A nanobody against the helical face of an Ahrensiaceae transcriptional regulatory protein

A protein surface that mixes charged and nonpolar side chains poses a double problem: a binder must cover the hydrocarbon while leaving each charge either water or a polar partner. The target here, a transcriptional regulatory protein from Ahrensiaceae, offers such a site, with leucine, proline and methionine lying among arginine, lysine and glutamate.

The target sequence is: MSKVAERKARLHEQLIEAAETRIEAHSVGRLHARDLAADVGCSIGTIYNLFDDLDALILHVSFRTLKRIDTVMAESIADTGETEPLAHMVTLGRTYCDFAVTNRNLWGALFEHALPADYPLPGWVLEGQLSLFRHIEKPLTHYMKGSDPMLVGRTARSLFSMVHGMVSLSLERRVSGVNLDMLNEQTEFMIRTFVKGLEAS

The starting nanobody is: DVQLVESGGGLVQPGGSLRLSCAASESIDDWLYPAWYRQGPGEQRELVAVISFSGSLIYADSVKGRFTISRDNAKNMVYLLMSNLRPEDTAVYYCNRDFDDPWGQGTQVTVSS

Predicted structure:
């Protein structure tokens, strides 16, 4: 790799890190190219040489957040030694809630930041989404043995949607949301109730 | 620990074809997202193809229509058939279980005239 290519790669990474720090501190809605340029010591023009727009930069930050969620999910199961599928699913649900509460602004940039309808999504976005769902699909296959694999996949996405909706409404502190103090308890209750419904089928 | 051994790489002319193989040390019946990745010089490893547990085939746009992923559960093998190869397909190719550790050594594919 040439020295020019190495410098561009370092600057590319520095900008992603600076954006992540600012989003973490101030949310994605307050991210400005001028502030990033000052943080890294480059021009605004240099930023747009490296990234098509701020949304491209935000997507890179969001990918790092998605990888962090994946890592925390994997570690939570490894640390507990948990092999019982229901307890596994409850652990995943509580871990997701804790991540979202602790990392509100990064979580929001990943799930709530609006992109233009025709914005091109890089292939690594798909990888991140599939990687996240595998954590749910693995224990779920235990309860849905013999089921159509397509149904298992849809069920995993439905369960994620239900937990995500609870988290999202609670973080927005809307009247319809579960109080943040109760979020983990209600998430566990919902997952256990859902799984008991699968067992009765 | 699962062990993954990739093979079938080599030097090929533009427009040529190669079939990559991945041997797993365990049954792959329960693998959710058998996948192939590649890593070009100075680049990050990127997803190339996935065959999901439900049978869905998913490809990176850069290889769609040219590459085919498949699996043979009886032999614990995952394959990548690469057709109409281009110089930009030059990379080390890795198979993977479910987007996670471990990784094999990979197999080098070089497309040059």
């Amino acid at each position: 790799m040439s020295k020019v290519a190495e410098r561009k790669a370092r600057l590319h990474e520095q900008l992603i890190e600076a954006a992540e720090t600012r989003i973490e501190a101030h949310s994605v809605g307050r991210l400005h190219a001028r502030d990033l340029a000052a943080d890294v010591g480059c021009s605004i023009g240099t930023i747009y040489n490296l990234f098509d727009d701020l949304d491209a930069l935000i997507l890179h930050v969001s990918f790092r957040t998605l990888k962090r969620i994946d890592t925390v999910m994997a570690e939570s199961i490894a640390d507990t030694g948990e092999t019982e599928p229901l307890a596994h699913m409850v652990t995943l649900g509580r871990t997701y809630c804790d991540f979202a509460v602790t990392n509100r602004n990064l979580w929001g940039a990943l799930f709530e930041h609006a992109l233009p309808a025709d914005y091109p999504l890089p292939g690594w976005v798909l990888e991140g989404q599939l990687s996240l769902f595998r954590h749910i699909e693995k224990p779920l296959t235990h309860y849905m043995k013999g089921s159509d694999p397509m149904l298992v996949g849809r069920t995993a996405r439905s369960l994620f949607s239900m937990v995500h909706g609870m988290v999202s409404l609670s973080l927005e502190r809307r009247v319809s949301g579960v109080n943040l103090d109760m979020l983990n308890e209600q998430t566990e209750f919902m997952i256990r109730t859902f799984v008991k419904g699968l067992e009765a089928s | 620990d699962v062990q993954l051994v990739e093979s079938g790489g080599g030097l090929v002319q533009p427009g040529g074809s190669l079939r990559l193989s991945c041997a797993a040390s365990e049954s792959i019946d329960d693998w959710l997202y058998p996948a192939w990745y590649r890593q070009g010089p100075g680049e990050q490893r990127e997803l190339v193809a996935v065959i999901s547990f439900s049978g869905s085939l998913i490809y990176a746009d850069s290889v769609k229509g040219r590459f085919t992923i498949s699996r043979d559960n009886a032999k614990n093998m995952v394959y990548l058939l690469m057709s109409n190869l281009r110089p930009e397909d030059t990379a080390v190719y890795y198979c993977n279980r479910d987007f996670d550790d471990p990784w094999g050594q990979g197999t080098q594919v070089t497309v040059s005239s």

All structures and effects on binding are computational judgments of a modelled interface, not measurements. Numbering runs sequentially along each chain and follows no antibody convention. Every mutation is in the binder, and each mutant is compared with the baseline, the best design so far.

After L32->F, the binder is predicted to bind more loosely. The leucine, in CDR1, rests against target R134, E137 and K138, whereas the mutant cannot be placed reliably. A rigid ring may fit poorly among these long side chains in the starting arrangement.

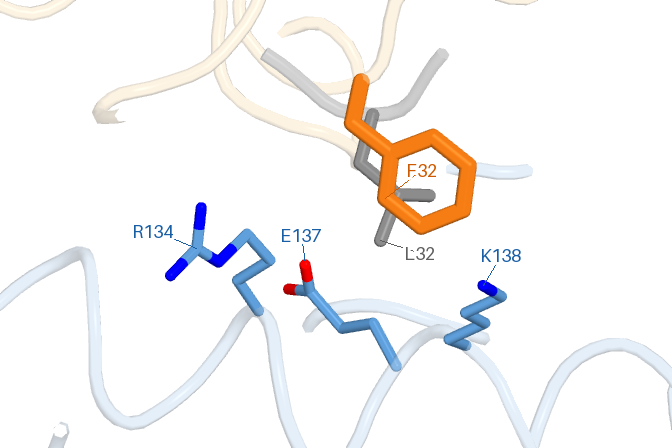
L32->F is shown beside target R134, E137 and K138, with the old side chain gray, the new one orange and target residues blue. Each close-up shows one of several predicted models, with close polar atoms joined by dashes; the text counts only contacts that most of the models share.

With S54->H + Y59->D, the modelled association seems to improve. In CDR2, serine 54 meets target P149 and M150, while histidine meets only M150; position 59 has no lasting contact in either form. The binder shifts: its L32 trades target R134 and K138 for P149, its F53 leaves E137, its L47 reaches L126, and its Y33 gains a hydrogen bond to R157. This new seating may explain the gain, though neither mutation can be credited alone. Both enter the baseline.

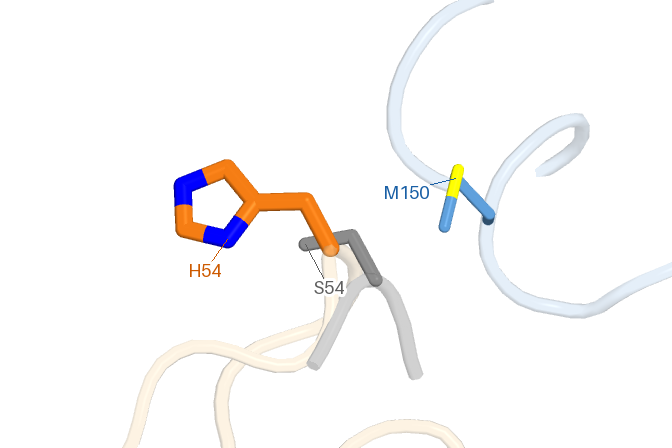
S54->H is shown near target M150, with the old binder laid onto the new pose.

L32->F + F53->Y + D100->E is predicted to render the binder far less potent at binding the target. In the baseline, L32 touches target E137, P149 and V152, F53 of CDR2 lies along target M150, G153, R154 and R157, and D100 of CDR3 pairs with target K138. All three side chains grow, but without a dependable model of the complex the loss cannot be traced to one.

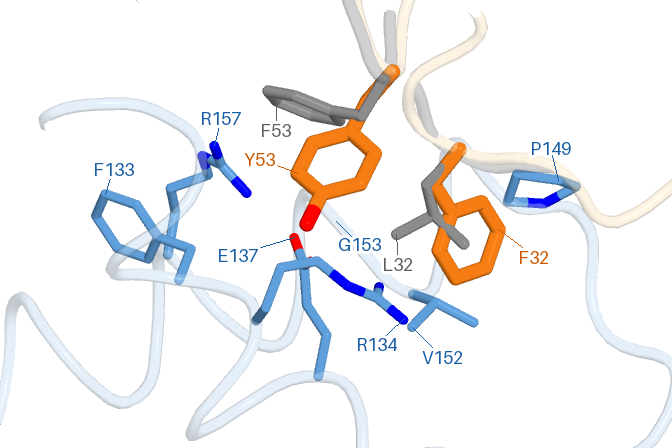
F53->Y and L32->F are laid onto the earlier design's pose, near target R134, E137, P149, G153 and R157.

After L32->F + F53->Y, the binder is expected to bind much more loosely. The contacts of leucine and phenylalanine again give way to an uncertain placement. Since binder D100 is retained, the two aromatic substitutions suffice for the loss on this baseline.

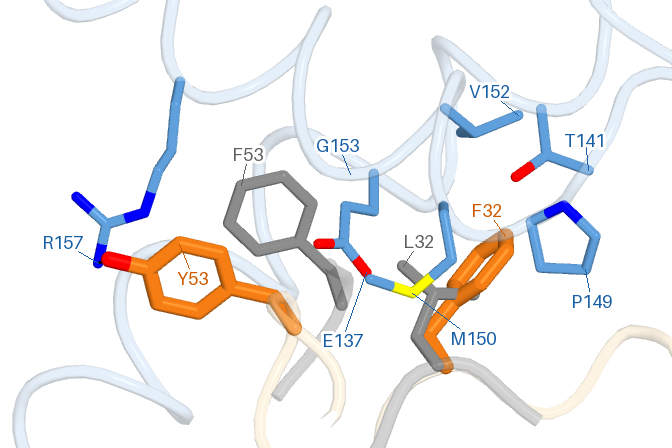
F53->Y and L32->F appear with target E137, P149, M150, G153 and R157.

With H54->D, the computed association improves greatly. Histidine leans on target M150, which aspartate only grazes, while binder framework residue D61 gains contact with target loop residues L121 and P122. A smaller side chain may let the binder settle, and a negative charge may suit a helix bearing target R154 and R157, although D54 shows no salt bridge. The mutation is carried forward.

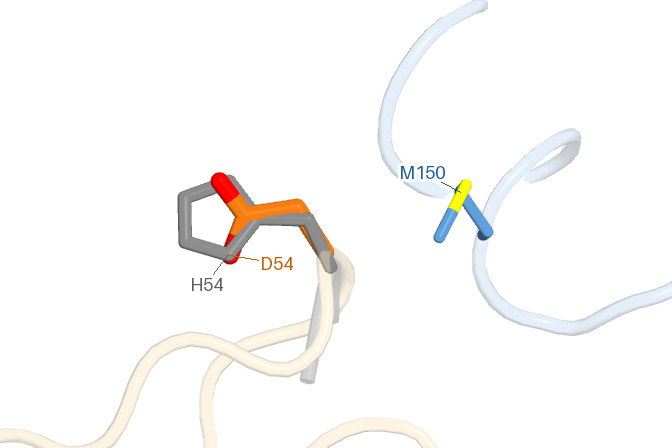
H54->D is shown beside target M150.

W31->Y + F53->V leaves the binder far weaker in predicted binding. W31, in CDR1, only brushes target P149, but F53 covers target M150, G153, R154 and R157. The mutant has no trustworthy placement. Valine probably cannot span the flat patch that a helical glycine exposes, though a cost from position 31 cannot be excluded.

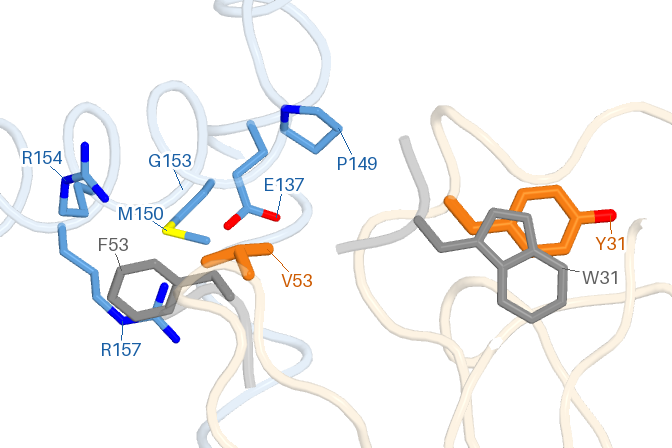
F53->V and W31->Y appear with target P149, M150, G153, R154 and R157.

After L32->I + Y33->W + V50->I, the binder is predicted to bind far more loosely. In the baseline, L32 meets target E137 and P149, and V50 of CDR2 meets target L126 and L130. Y33 of CDR1 lies against target L130, R134 and E137 and hydrogen bonds to E137 and R157. Tryptophan is bulkier and lacks the hydroxyl, a plausible cause, but the modelled complex is too uncertain to separate the mutations.

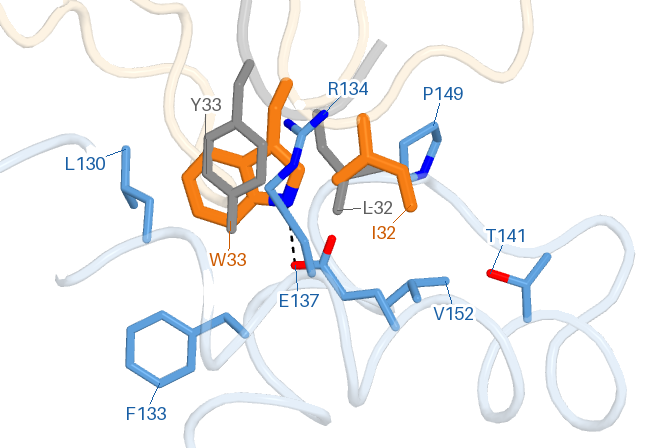
Y33->W and L32->I are shown near target L130, R134, E137 and P149.

With S52->T, the modelled association deteriorates sharply. This CDR2 serine skims target L130, and threonine makes fuller contact with it, so the contacts do not explain the loss. One possibility is that the position has little room for anything larger than serine.

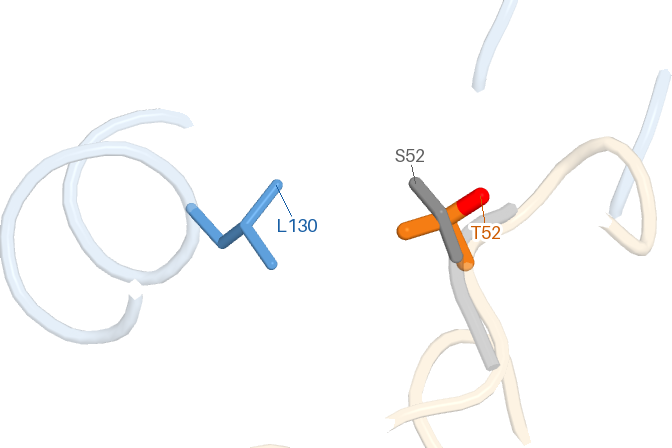
S52->T is shown beside target L130.

W31->Y + L32->I + Y33->W is expected to render the binder much less potent at binding. These consecutive CDR1 residues ordinarily supply contacts with target P149, L130 and R134 and the hydrogen bonds to E137 and R157. No convincing complex emerges. The mutant shares L32->I and Y33->W with an earlier unfavorable one, which casts suspicion on that pair without isolating either.

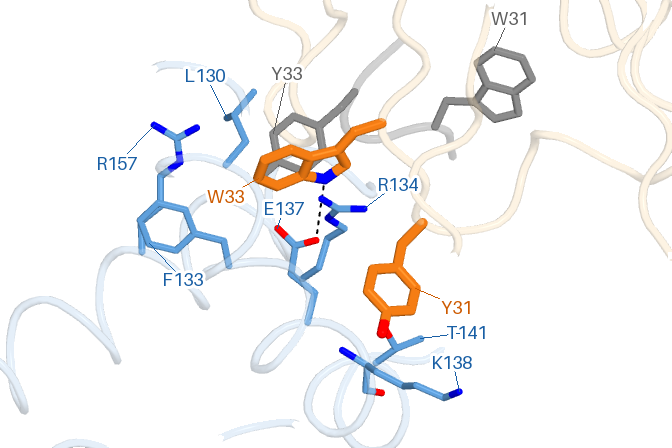
Y33->W and W31->Y appear with target L130, R134, E137, K138 and R157.

After Y33->R + F53->I, the computed binding is far looser. Both rings are removed, one from target L130, R134 and E137, the other from the surface around target G153, and the binder finds no settled position. Arginine could in principle pair with target E137, but it would bring positive charge close to target R134 and R157, which may repel it.

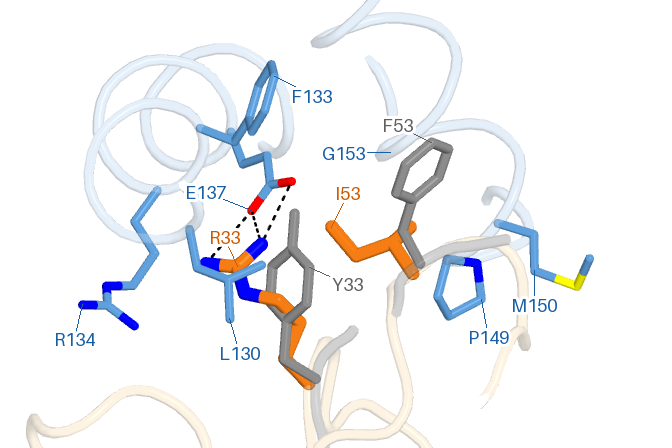
F53->I and Y33->R are shown near target L130, R134, E137, M150 and G153.

With L32->F + F53->Y + D100->E, the predicted association improves. F32 keeps target E137 and P149 and adds R134 and V152. Y53 gives up target M150 but stays on G153, R154 and R157. E100, one methylene longer than aspartate, forms salt bridges with both target R134 and K138, while binder V50 loses target L126. The same mutations are strongly unfavorable alongside binder H54, so their value depends on D54, perhaps because it allows a seating that accommodates the rings. All three join the baseline.

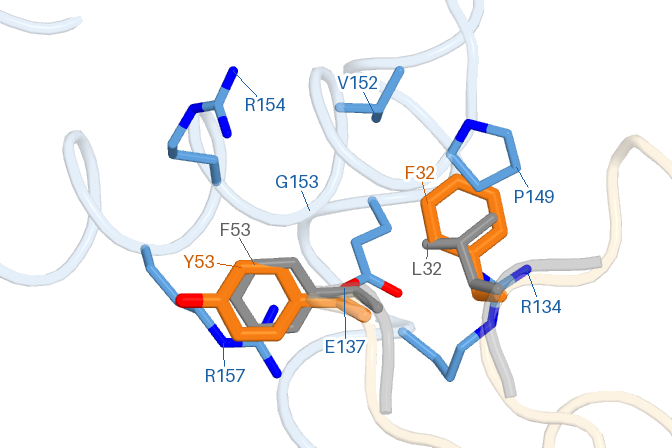
L32->F and F53->Y appear with target R134, E137, P149, V152, G153, R154 and R157.

D30->T + F32->Y renders the binder neither clearly more nor clearly less potent in predicted binding. CDR1 position 30 grazes target P149 either way, and tyrosine 32 keeps the ring's contacts with target R134, E137, P149 and V152. The hydroxyl appears tolerated, and the baseline is unchanged.

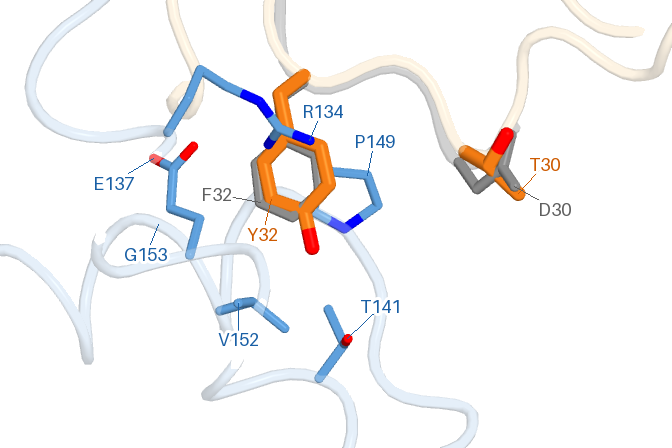
F32->Y and D30->T are shown near target R134, E137, P149 and V152.

After V50->T + S52->F, the binder is expected to bind much more loosely. The polar threonine retains little of valine's contact with target L130. Phenylalanine 52 presses on target L130 and R157 where serine hardly reaches the surface, and binder D61 loses target P122. The ring may wedge the partners apart, consistent with S52->T, but poorer nonpolar contact at position 50 could also contribute.

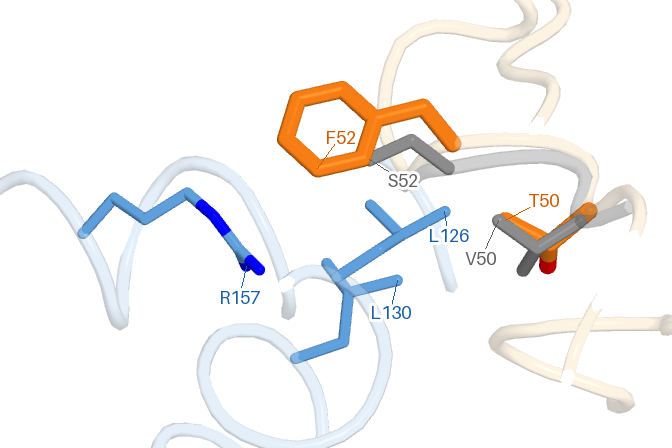
S52->F and V50->T appear with target L126, L130 and R157.

With W31->I + Y33->H + Y53->E, the modelled association deteriorates greatly. The mutations replace a glancing contact with target P149, the tyrosine bonded to target E137 and R157, and the ring over target G153. The resulting placement is unreliable. Any attraction between glutamate and the target arginines apparently fails to compensate.

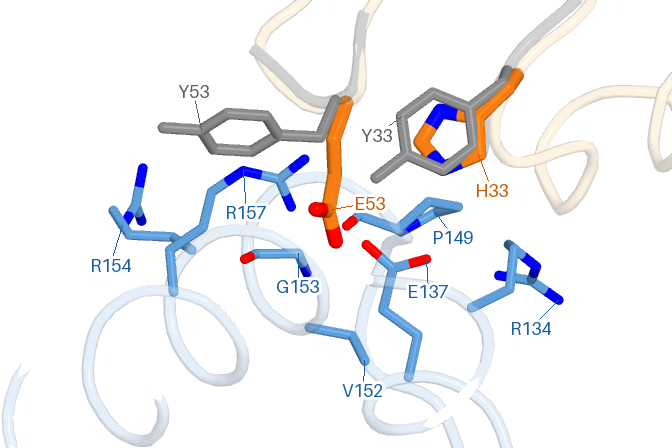
Y33->H and Y53->E are laid onto the earlier design's pose, near target R134, E137, G153, R154 and R157.

Y33->H is predicted to render the binder far less potent at binding the target. This mutation alone leaves the complex poorly defined. Histidine is aromatic and can form hydrogen bonds, but it is probably too short to reach target E137 and R157 while covering L130 and R134 as tyrosine does.

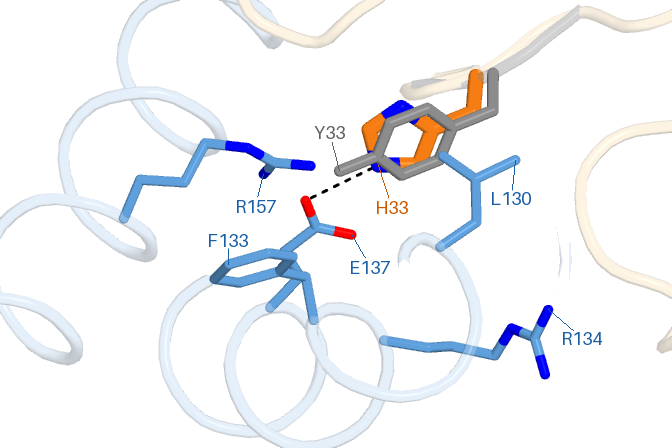
Y33->H is shown with target L130, F133, R134, E137 and R157.

The best design carries L32->F + F53->Y + S54->D + Y59->D + D100->E. Its interface is modelled with confidence, and its predicted binding is far better than that of the starting nanobody.

Its sequence is: DVQLVESGGGLVQPGGSLRLSCAASESIDDWFYPAWYRQGPGEQRELVAVISYDGSLIDADSVKGRFTISRDNAKNMVYLLMSNLRPEDTAVYYCNRDFEDPWGQGTQVTVSS

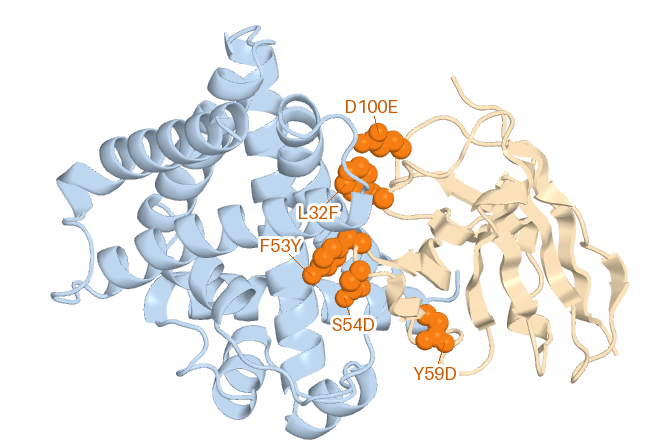
The whole final complex is shown with the target pale blue, the binder pale orange and the side chains that differ from the start as orange spheres.

The predictions favor a binder with an aromatic center and acidic flanks. Tyrosine at binder position 33 combines nonpolar contact with hydrogen bonds to target E137 and R157. A ring at 53 covers target G153 and the neighboring arginines, and phenylalanine or tyrosine at 32 spans target R134, E137, P149 and V152. Aspartate at 54 is strongly preferred to histidine, and the combination of binder F32, Y53 and E100 is favored only in its presence. Binder D98 and E100 both pair with target R134, and E100 also with K138.

Around this center, binder L47, V50, I58 and F99 cover the stretch containing target L126 and L130, binder Y37 hydrogen bonds to target E127, and binder D61 makes a backbone hydrogen bond with target L121. The predictions argue against replacing binder Y33 or enlarging S52 and, less directly because other mutations accompany them, against nonaromatic residues at 53 and a polar residue at 50.